# Fitting an antibody to a Coat F domain protein

A surface that mixes positive and negative charges with small nonpolar patches poses a chemical problem. Each charged group that a binder buries gives up water and needs compensation, while the patches between them call for close nonpolar contact. The target here, a Coat F domain-containing protein from Bacillaceae, offers such a surface across its helices and loops.

Target sequence: MTYHQLGAHEVLELHEVLCHSINVLNLFHLYEPHIRDQELKRIIKHQTQFMTNEYNQLVNITNVHSEIVEHNEQKDSTLDFEPRYGLDQPIQSYPKPFLRQLTDSDIASGMLNLHKTLAEKKLTSSLECADLSLREGLLQGVKNCADQAYEIFQYMNVRGYYQVPKLANQDDVLNQYQEAPDPNLFHNGLQS

Starting antibody Fv: VH: EVQLVESGGGLVQPGGSLRLSCAASGFNIRYEDIHWVRQAPGKGLEWVASIHQFFKRTYYADSVKGRFTISADTSKNTAYLQMNSLRAEDTAVYYCARRGGEDGNYGLEYWGQGTLVTVSS VL: DIQMTQSPSSLSASVGDRVTITCRASQSIDNYVAWYQQKPGKAPKLLIYSTSSLQSGVPSRFSGSRSGTDFTLTISSLQPEDFATYYCQQDYTDYYTFGQGTKVEIK

Computed backbone of the complex, before any changes:
């Protein structure tokens, strides 16, 4: 077995990403039998297949004879999505210490958070890479995690499981910022 | 508040066509399942069809497949049931309905008042 | 297709009686059963979803239970307003199936 040369820190970062990826895949497999909603079943099935292929490419990225195969993003269902903003009779949330069965809302929230945390790990690890192929592979993985998280958010938002609150007046916040001044023009009033 | 109002019922001859409307208010029809359920006079409830516009899913009871088409117009917040090749056994009050909002609740909580379709010579 | 066989088709009872209505699914459907009440000239009203969860505003005298593929609606002490027709319904699949109905009449 011949492996591509990497630094010690690169090998250890890749190790941590692979361990985290295994955990995410194992939890998705654990979730799937408990899903009630056919739409969430369709989502978890294609995300599990995509992440399995992505994991396998990472395992092979250090092989001298391997090439990086770029994954296509899962975007076809989002072209006409407009997020539902506002709270509509939100239900109080709490930990469920006596839960015997996870609900679809619980499972979708778990899937969303797993993508978010894996994206963070892949980004952090990519910043430690000297090898360009490994760096680009991990950065593409961040984008893939973000897109998959967004797909789950859309599902949750449509089903009312994730409601997005509004500010009463967001312009008060945003109007605190303006474009950077042109340095060559900032003295015009002082020269007069 | 969620409201559903059916319209378009009436008398039609066998083999004829009719389009029912389900006007929704209090929610966006693009993001909720809309169901049609019918009840023949003196008989029980029969599920007919459903649509979810965002997920692009439509489903039909075997008794109406190929004859009925469910659709929705998001800009009018209205669902439609196009009924073709009507038969005497299609005579019923037609309700539109929507599921409840609770996690795991797929029971039909919201119902319209119904519109009567009569198919007779 | 999943069939829901409801029994009895009708029953007579007095105010204060315990009433039990049964619905049998033609296959395993987990706990995905709802129960409805319908009064003449009115749309059905959801009573119970997911076998045993009471819909908001439904009195606690209504309860639901499951044994395998047999599902039961129970009214613990029948009230005058409970004389109506009751339906079970499966929501396990993308299509829905109703039982045939049970008419509860005053004795």
């Amino acid at each position: 077995m011949t492996y591509h040369q990497l630094g010690a820190h690169e090998v250890l970062e890749l190790h941590e990403v692979l361990c985290h990826s295994i955990n995410v895949l194992n939890l998705f497999h654990l979730y799937e039998p408990h899903i009630r909603d056919q739409e969430l079943k369709r989502i978890i099935k294609h995300q599990t297949q995509f992440m399995t292929n992505e994991y396998n490419q990472l395992v092979n990225i250090t092989n001298v004879h391997s090439e990086i195969v770029e994954h296509n993003e899962q975007k076809d269902s989002t072209l006409d999505f407009e997020p539902r903003y506002g709270l509509d009779q939100p239900i109080q949330s709490y930990p469920k210490p006596f839960l015997r069965q996870l609900t679809d809302s619980d499972i979708a929230s778990g899937m969303l958070n797993l993508h978010k945390t894996l994206a963070e790990k892949k980004l952090t690890s990519s910043l430690e890479c000297a090898d360009l192929s490994l760096r680009e592979g991990l950065l593409q993985g961040v984008k893939n995690c973000a897109d998959q998280a967004y797909e789950i958010f859309q599902y949750m938002n449509v089903r009312g499981y994730y409601q997005v609150p509004k500010l009463a007046n967001q312009d008060d916040v945003l109007n605190q910022y303006q474009e950077a001044p042109d340095p060559n023009l900032f003295h015009n009033g002082l020269q007069s | 508040e969620v409201q559903l109002v059916e319209s378009g019922g009436g008398l039609v001859q066998p083999g004829g066509s009719l389009r029912l409307s389900c006007a929704a208010s209090g929610f966006n029809i693009r993001y909720e399942d809309i169901h049609w359920v019918r009840q023949a006079p003196g008989k029980g409830l029969e599920w007919v069809a459903s649509i979810h516009q965002f997920f692009k899913r439509t489903y039909y009871a075997d008794s109406v497949k190929g004859r009925f088409t469910i659709s929705a117009d998001t800009s009018k917040n209205t669902a439609y049931l196009q009924m073709n090749s009507l038969r005497a056994e299609d005579t019923a009050v037609y309700y539109c309905a929507r599921r409840g909002g609770e996690d795991g609740n797929y029971g039909l909580e919201y119902w319209g008042q119904g519109t009567l379709v009569t198919v007779s010579s | 297709d999943i069939q829901m066989t409801q029994s009895p088709s009708s029953l007579s009872a007095s105010v204060g009686d315990r009433v039990t209505i049964t619905c049998r699914a033609s296959q395993s459907i987990d706990n995905y059963v709802a129960w409805y009440q319908q009064k003449p000239g009115k749309a059905p009203k959801l009573l119970i979803y997911s076998t045993s969860s009471l819909q908001s505003g439904v009195p606690s005298r209504f309860s639901g239970s499951r044994s395998g593929t047999d599902f039961t609606l129970t009214i613990s002490s029948l009230q005058p307003e409970d004389f109506a027709t009751y339906y079970c319904q499966q929501d396990y699949t993308d299509y829905y199936t109703f039982g045939q109905g049970t008419k509860v009449e005053i004795k």

HC and LC denote the antibody's heavy and light chains, whose binding loops are the CDRs. Numbering is sequential along each chain and follows no antibody scheme. All structures and binding effects here are computed, and none has been tested experimentally. Each candidate is made from the running best, initially the starting Fv, and compared with it.

## The heavy-chain loops and their neighbors

Problem: What happens with HC R30L in CDR-H1 and HC F55N in CDR-H2?

Solution: The pair is predicted to be very harmful. HC Arg30 forms a salt bridge and a backbone hydrogen bond with target Asp80, while HC Phe55 rests against target Glu39, Tyr155 and Val158. Leucine lacks the charge and asparagine the broad nonpolar face. Either loss could matter, but the candidate has no reliable pose to inspect.

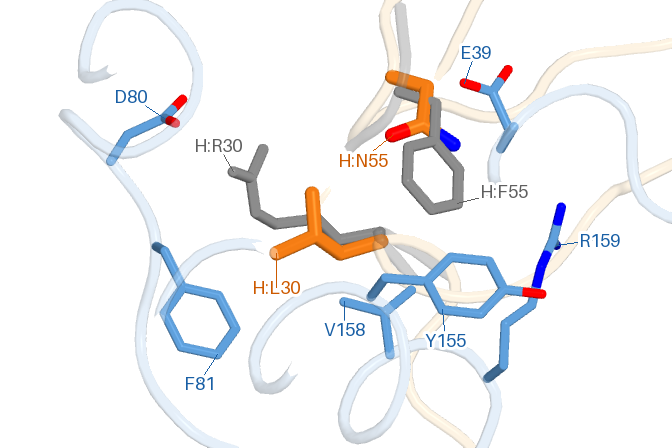
HC F55N and R30L, overlaid on the earlier pose near target Glu39, Asp80, Tyr155 and Val158, with old side chains gray, new ones orange and target residues blue. In every panel, a dashed line is a polar contact in that particular model; the text follows the consensus of the predictions, so the two can differ.

Problem: How does the antibody fare with HC D33G, HC R57Q and LC D94L?

Solution: This combination is predicted to be severely harmful and yields no dependable pose. The original residues all form salt bridges: HC Asp33 with target Arg159, HC Arg57 with target Glu39, and LC Asp94 with target Arg42. Removing these charges together plausibly costs too much.

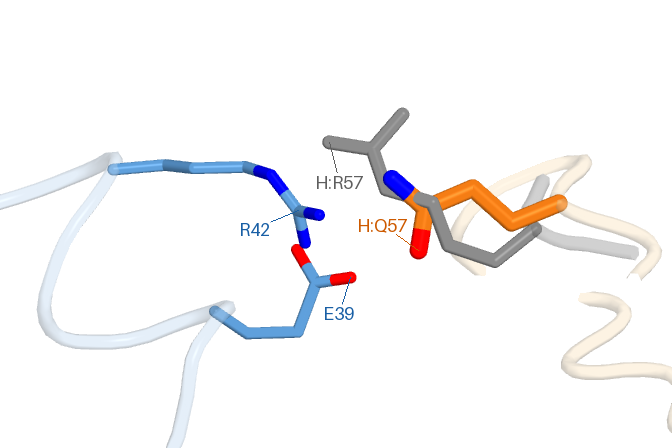
HC R57Q, overlaid on the earlier pose beside target Glu39 and Arg42.

Problem: What follows from HC Y31L, F55M and D103S?

Solution: Again the set is predicted to be very harmful, leaving the placement uncertain. HC Tyr31 lies against target Arg84 and Val158 and hydrogen-bonds to the Glu82 backbone. HC Asp103, in CDR-H3, hydrogen-bonds to target Thr103 and Tyr161. Leucine and methionine may imitate flat rings poorly, and serine has less reach than aspartate.

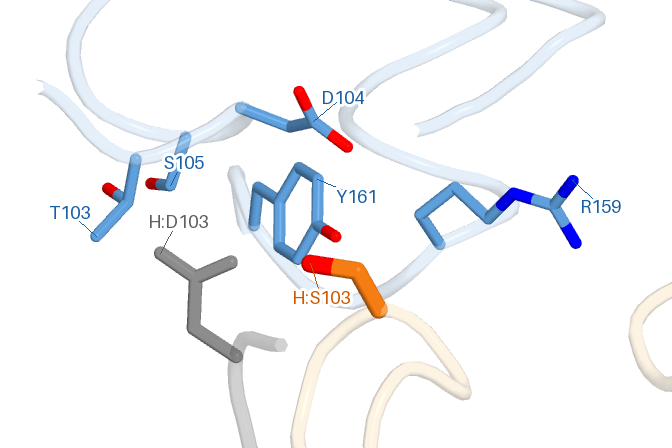
HC D103S, overlaid on the earlier pose near target Thr103, Ser105 and Tyr161.

## Around target Arg36 and Arg159

Problem: What is the effect of HC Y106Q in CDR-H3 with LC Y92W in CDR-L3?

Solution: These replacements are predicted to be harmless, with no clear gain. HC Tyr106 leans on target Arg36, whereas glutamine only grazes Arg36 and Asp37. LC Tyr92 has no steady partner, but the backbone of LC Trp92 hydrogen-bonds to target Gln38. Loss and gain may cancel, and the running best stays.

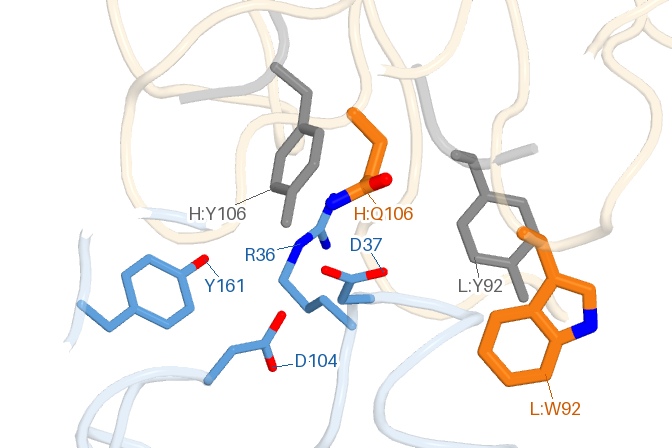
HC Y106Q and LC Y92W with target Arg36, Asp37, Asp104 and Tyr161.

Problem: How do HC D103T and LC D30H work together?

Solution: They are predicted to be strongly harmful, and no trustworthy pose emerges. LC Asp30, in CDR-L1, has no steady target contact, so suspicion falls on HC Asp103, whose hydrogen bonds a shorter, neutral threonine may not reproduce. An indirect effect of the histidine remains possible.

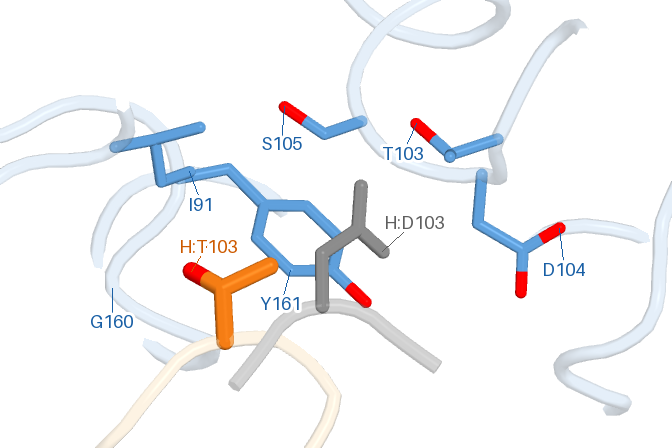
HC D103T near target Thr103, Ser105 and Tyr161.

Problem: What do HC D33E and F55V do?

Solution: Although they preserve charge and nonpolar character respectively, the two are predicted to be very harmful. No reliable pose results. Glutamate may be too long to pair with target Arg159 as HC Asp33 does, or valine too short to span the patch under HC Phe55.

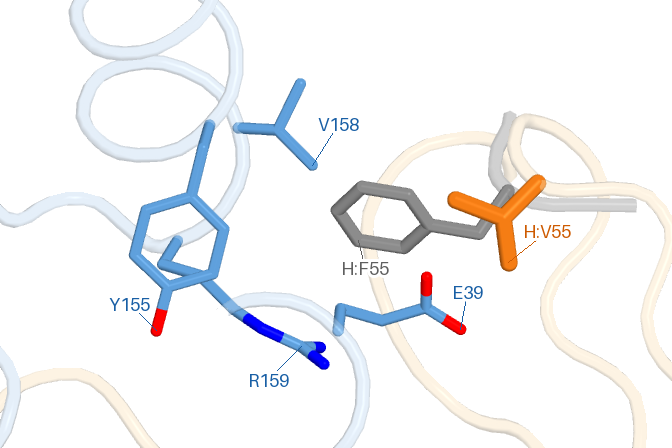
HC F55V, overlaid on the earlier pose near target Glu39, Tyr155, Val158 and Arg159.

Problem: What comes of HC E102G in CDR-H3 with LC Y92N?

Solution: This pair is predicted to be helpful and becomes the running best. HC position 102 has no steady contact before or after. LC Asn92 brushes target Arg36 and Gln38, and neighboring LC Thr93 gains a hydrogen bond to the Gln38 backbone. That bond may contribute, as may shedding an unused charge, but the contacts explain little.

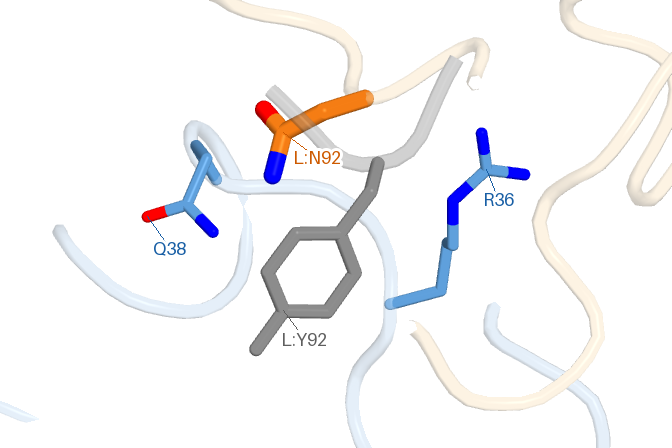
LC Y92N beside target Arg36 and Gln38.

## Along target Glu39 and Arg42

Problem: Where do HC F55Y and LC Y32A, in CDR-L1, leave the design?

Solution: They are predicted to be harmless but bring no advance, so neither is kept. HC Tyr55 holds contact with target Glu39 while losing Tyr155, Val158 and Arg159. LC Ala32 scarcely reaches target Arg36, which the tyrosine lay against. Other hydrogen bonds rearrange, and the contacts do not explain why the losses cost so little.

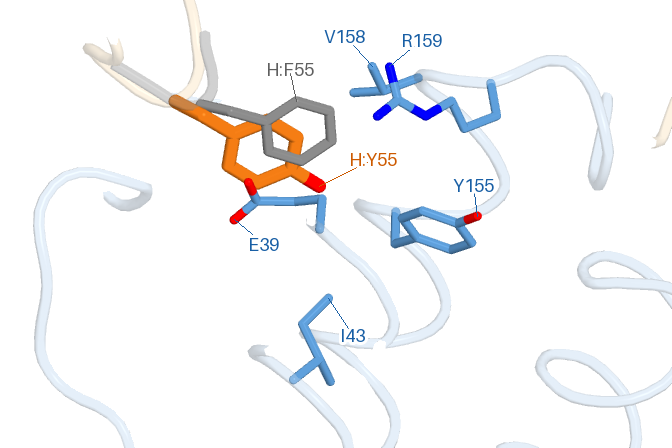
HC F55Y with target Glu39, Tyr155, Val158 and Arg159.

Problem: What results from HC E32W in CDR-H1 and HC F55D?

Solution: The candidate's changes are predicted to be very harmful. HC Glu32 only skims target Arg84, and tryptophan finds no steady partner. HC Asp55 forms a salt bridge with target Arg42 but sits near the like charge of Glu39. The pose shifts, and HC Phe54 leaves target Phe81 for Glu39, Ile43 and Tyr155, suggesting that the vacated patch favors a ring.

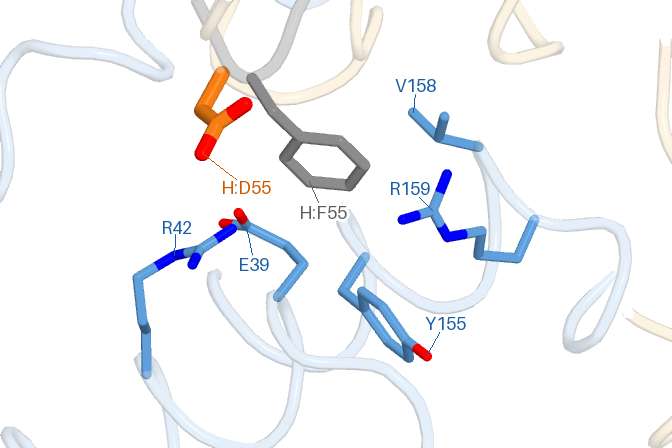
HC F55D among target Glu39, Arg42, Tyr155 and Val158.

Problem: How does the interface respond to HC Y59D in CDR-H2 and LC D91N in CDR-L3?

Solution: The exchange is predicted to be harmless, leaving the running best in place. HC position 59 loses its hydrogen bond to target Arg42, and LC Asp94 its salt bridge there. LC Asn91 gives up the salt bridge to target Arg36 but retains a backbone hydrogen bond. New bonds from HC Arg99 to target Tyr161 and the LC Thr93 backbone to target Arg36 may compensate.

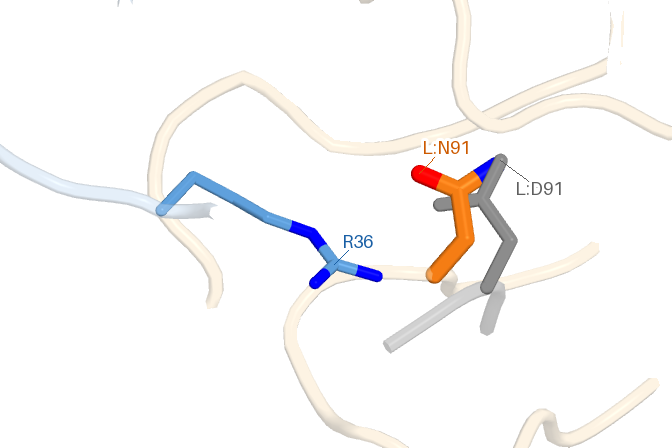
LC D91N beside target Arg36.

## Target Val158 and the surrounding loops

Problem: What happens when HC G101R in CDR-H3 joins LC D94Q?

Solution: Together they are predicted to be helpful, and both enter the running best. Where glycine had no steady contact, HC Arg101 hydrogen-bonds to the target Val158 backbone, despite nearby positive Arg84. HC Arg99 also settles against target Arg159. LC Gln94 stays against target Gln38 without aspartate's salt bridge to Arg42, so that bridge appears dispensable here.

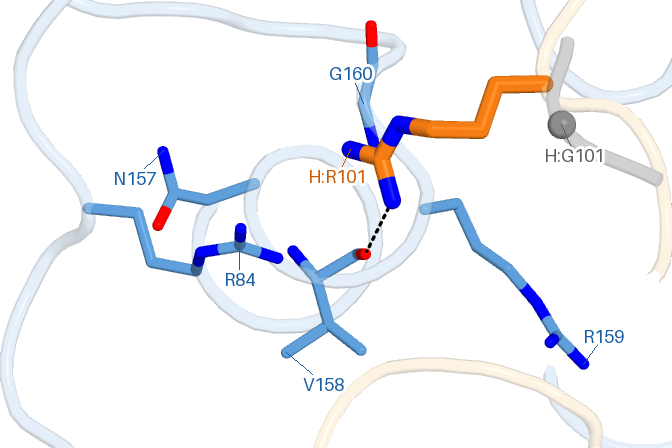
HC G101R near target Arg84, Val158 and Arg159.

Problem: What is the outcome of HC D33Y with HC F54Y in CDR-H2?

Solution: The pairing is predicted to be harmful. HC Tyr54 keeps phenylalanine's contacts with target Phe81 and Val158 and adds Leu79. HC Tyr33, however, hardly touches target Glu39 and forfeits the salt bridge to Arg159, from which HC Phe55 and Arg99 also withdraw. Losing that arginine's partners is the likelier cause.

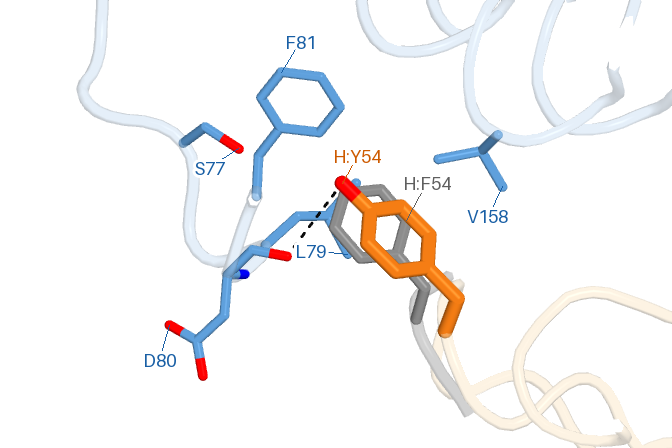
HC F54Y with target Leu79, Phe81 and Val158.

Problem: How does CDR-H3 respond to HC D103L and Y106R?

Solution: These replacements are predicted to be severely harmful. HC Leu103 still touches target Ile91 but cannot make aspartate's hydrogen bond to Thr103. HC Arg106 bonds to target Gln89, abandoning tyrosine's contacts with Arg36, Asp37 and Asp104. The pose shifts and HC Tyr31 loses target Arg84 and Val158, suggesting that this loop helps position the whole antibody.

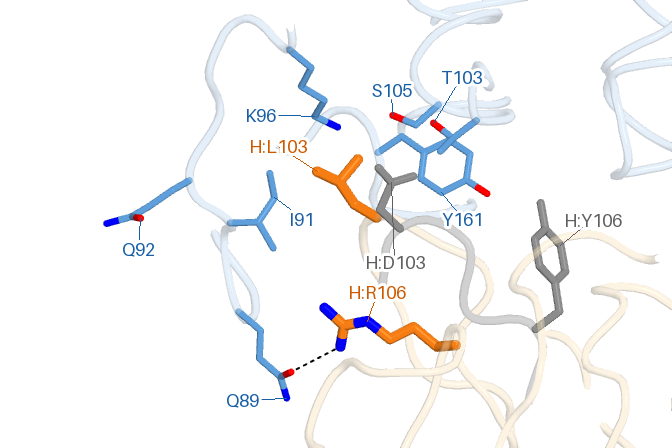
HC D103L and Y106R near target Gln89, Ile91 and Thr103.

Problem: What do HC Y31E, HC R57Y and LC Y32F bring?

Solution: The trio is predicted to be very harmful, with no credible pose. Glutamate removes the HC Tyr31 ring from target Arg84 and Val158, and tyrosine cannot replace the HC Arg57 salt bridge to target Glu39. LC Phe32 retains a ring that could meet target Arg36, making it the least likely cause.

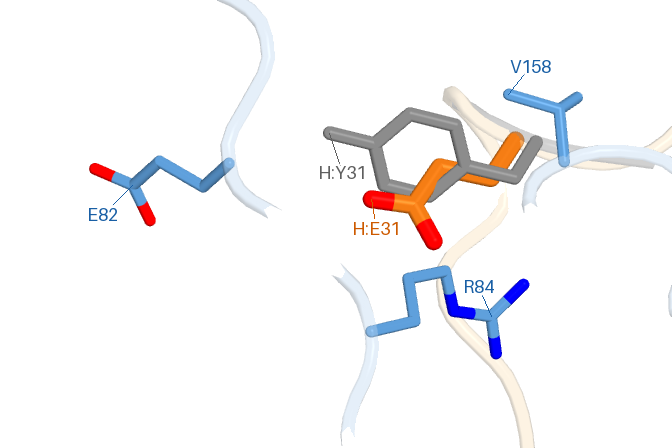
HC Y31E, overlaid on the earlier pose near target Glu82, Arg84 and Val158.

Problem: What follows from HC F54Y, HC G107A in CDR-H3 and LC N92W?

Solution: This set is predicted to be helpful and is carried forward. HC Tyr54 preserves contact with target Phe81 and Val158, and HC position 107 still has no steady partner. LC Trp92 lies against target Arg36, whereas asparagine only grazed Gln38. HC Arg101 trades the target Val158 backbone for a salt bridge and backbone hydrogen bond with Asp88, and HC Arg99 bonds to target Tyr161. These gains may outweigh lost contacts elsewhere, though no replacement earns sole credit.

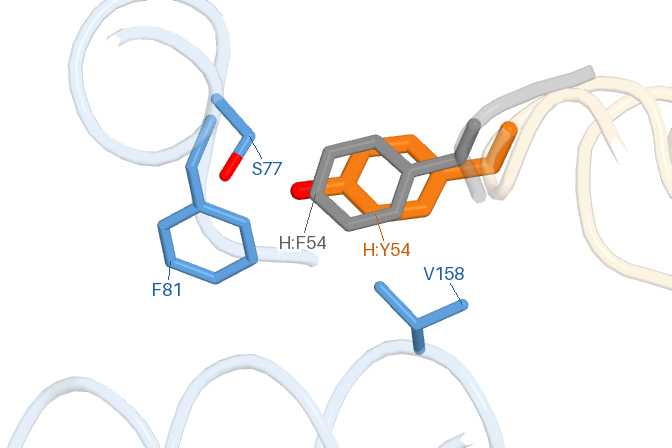
HC F54Y with target Ser77, Phe81 and Val158.

## The whole interface

The best design overall carries HC F54Y, G101R, E102G and G107A with LC Y92W and D94Q. It is predicted to bind far better than the start, and its modeled interface is confident.

Final Fv: VH: EVQLVESGGGLVQPGGSLRLSCAASGFNIRYEDIHWVRQAPGKGLEWVASIHQYFKRTYYADSVKGRFTISADTSKNTAYLQMNSLRAEDTAVYYCARRGRGDGNYALEYWGQGTLVTVSS VL: DIQMTQSPSSLSASVGDRVTITCRASQSIDNYVAWYQQKPGKAPKLLIYSTSSLQSGVPSRFSGSRSGTDFTLTISSLQPEDFATYYCQQDWTQYYTFGQGTKVEIK

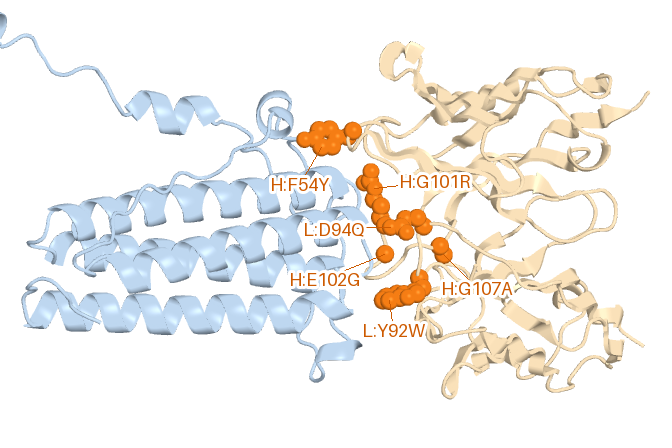
The final complex, with the target pale blue, the binder pale orange and side chains that differ from the start as orange spheres.

The predictions favor aromatic rings at HC 31, 54 and 55 around target Val158, extending to Arg84, Phe81 and Tyr155. They also favor HC Asp33 opposite target Arg159, HC Arg57 opposite target Glu39, and HC Asp103 by target Thr103 and Lys96.

The favored additions are HC Arg101, reaching target Asp88, and LC Trp92, joining LC Tyr32 and HC Tyr106 around target Arg36. That rim looks more forgiving, and the salt bridges from LC 91 and 94 appear optional.

The predictions argue against non-aromatic side chains at HC 31 or 55 and against replacing HC Asp33, Arg57 or Asp103, even with glutamate at HC 33. Because every candidate combines replacements, each of these preferences remains an inference.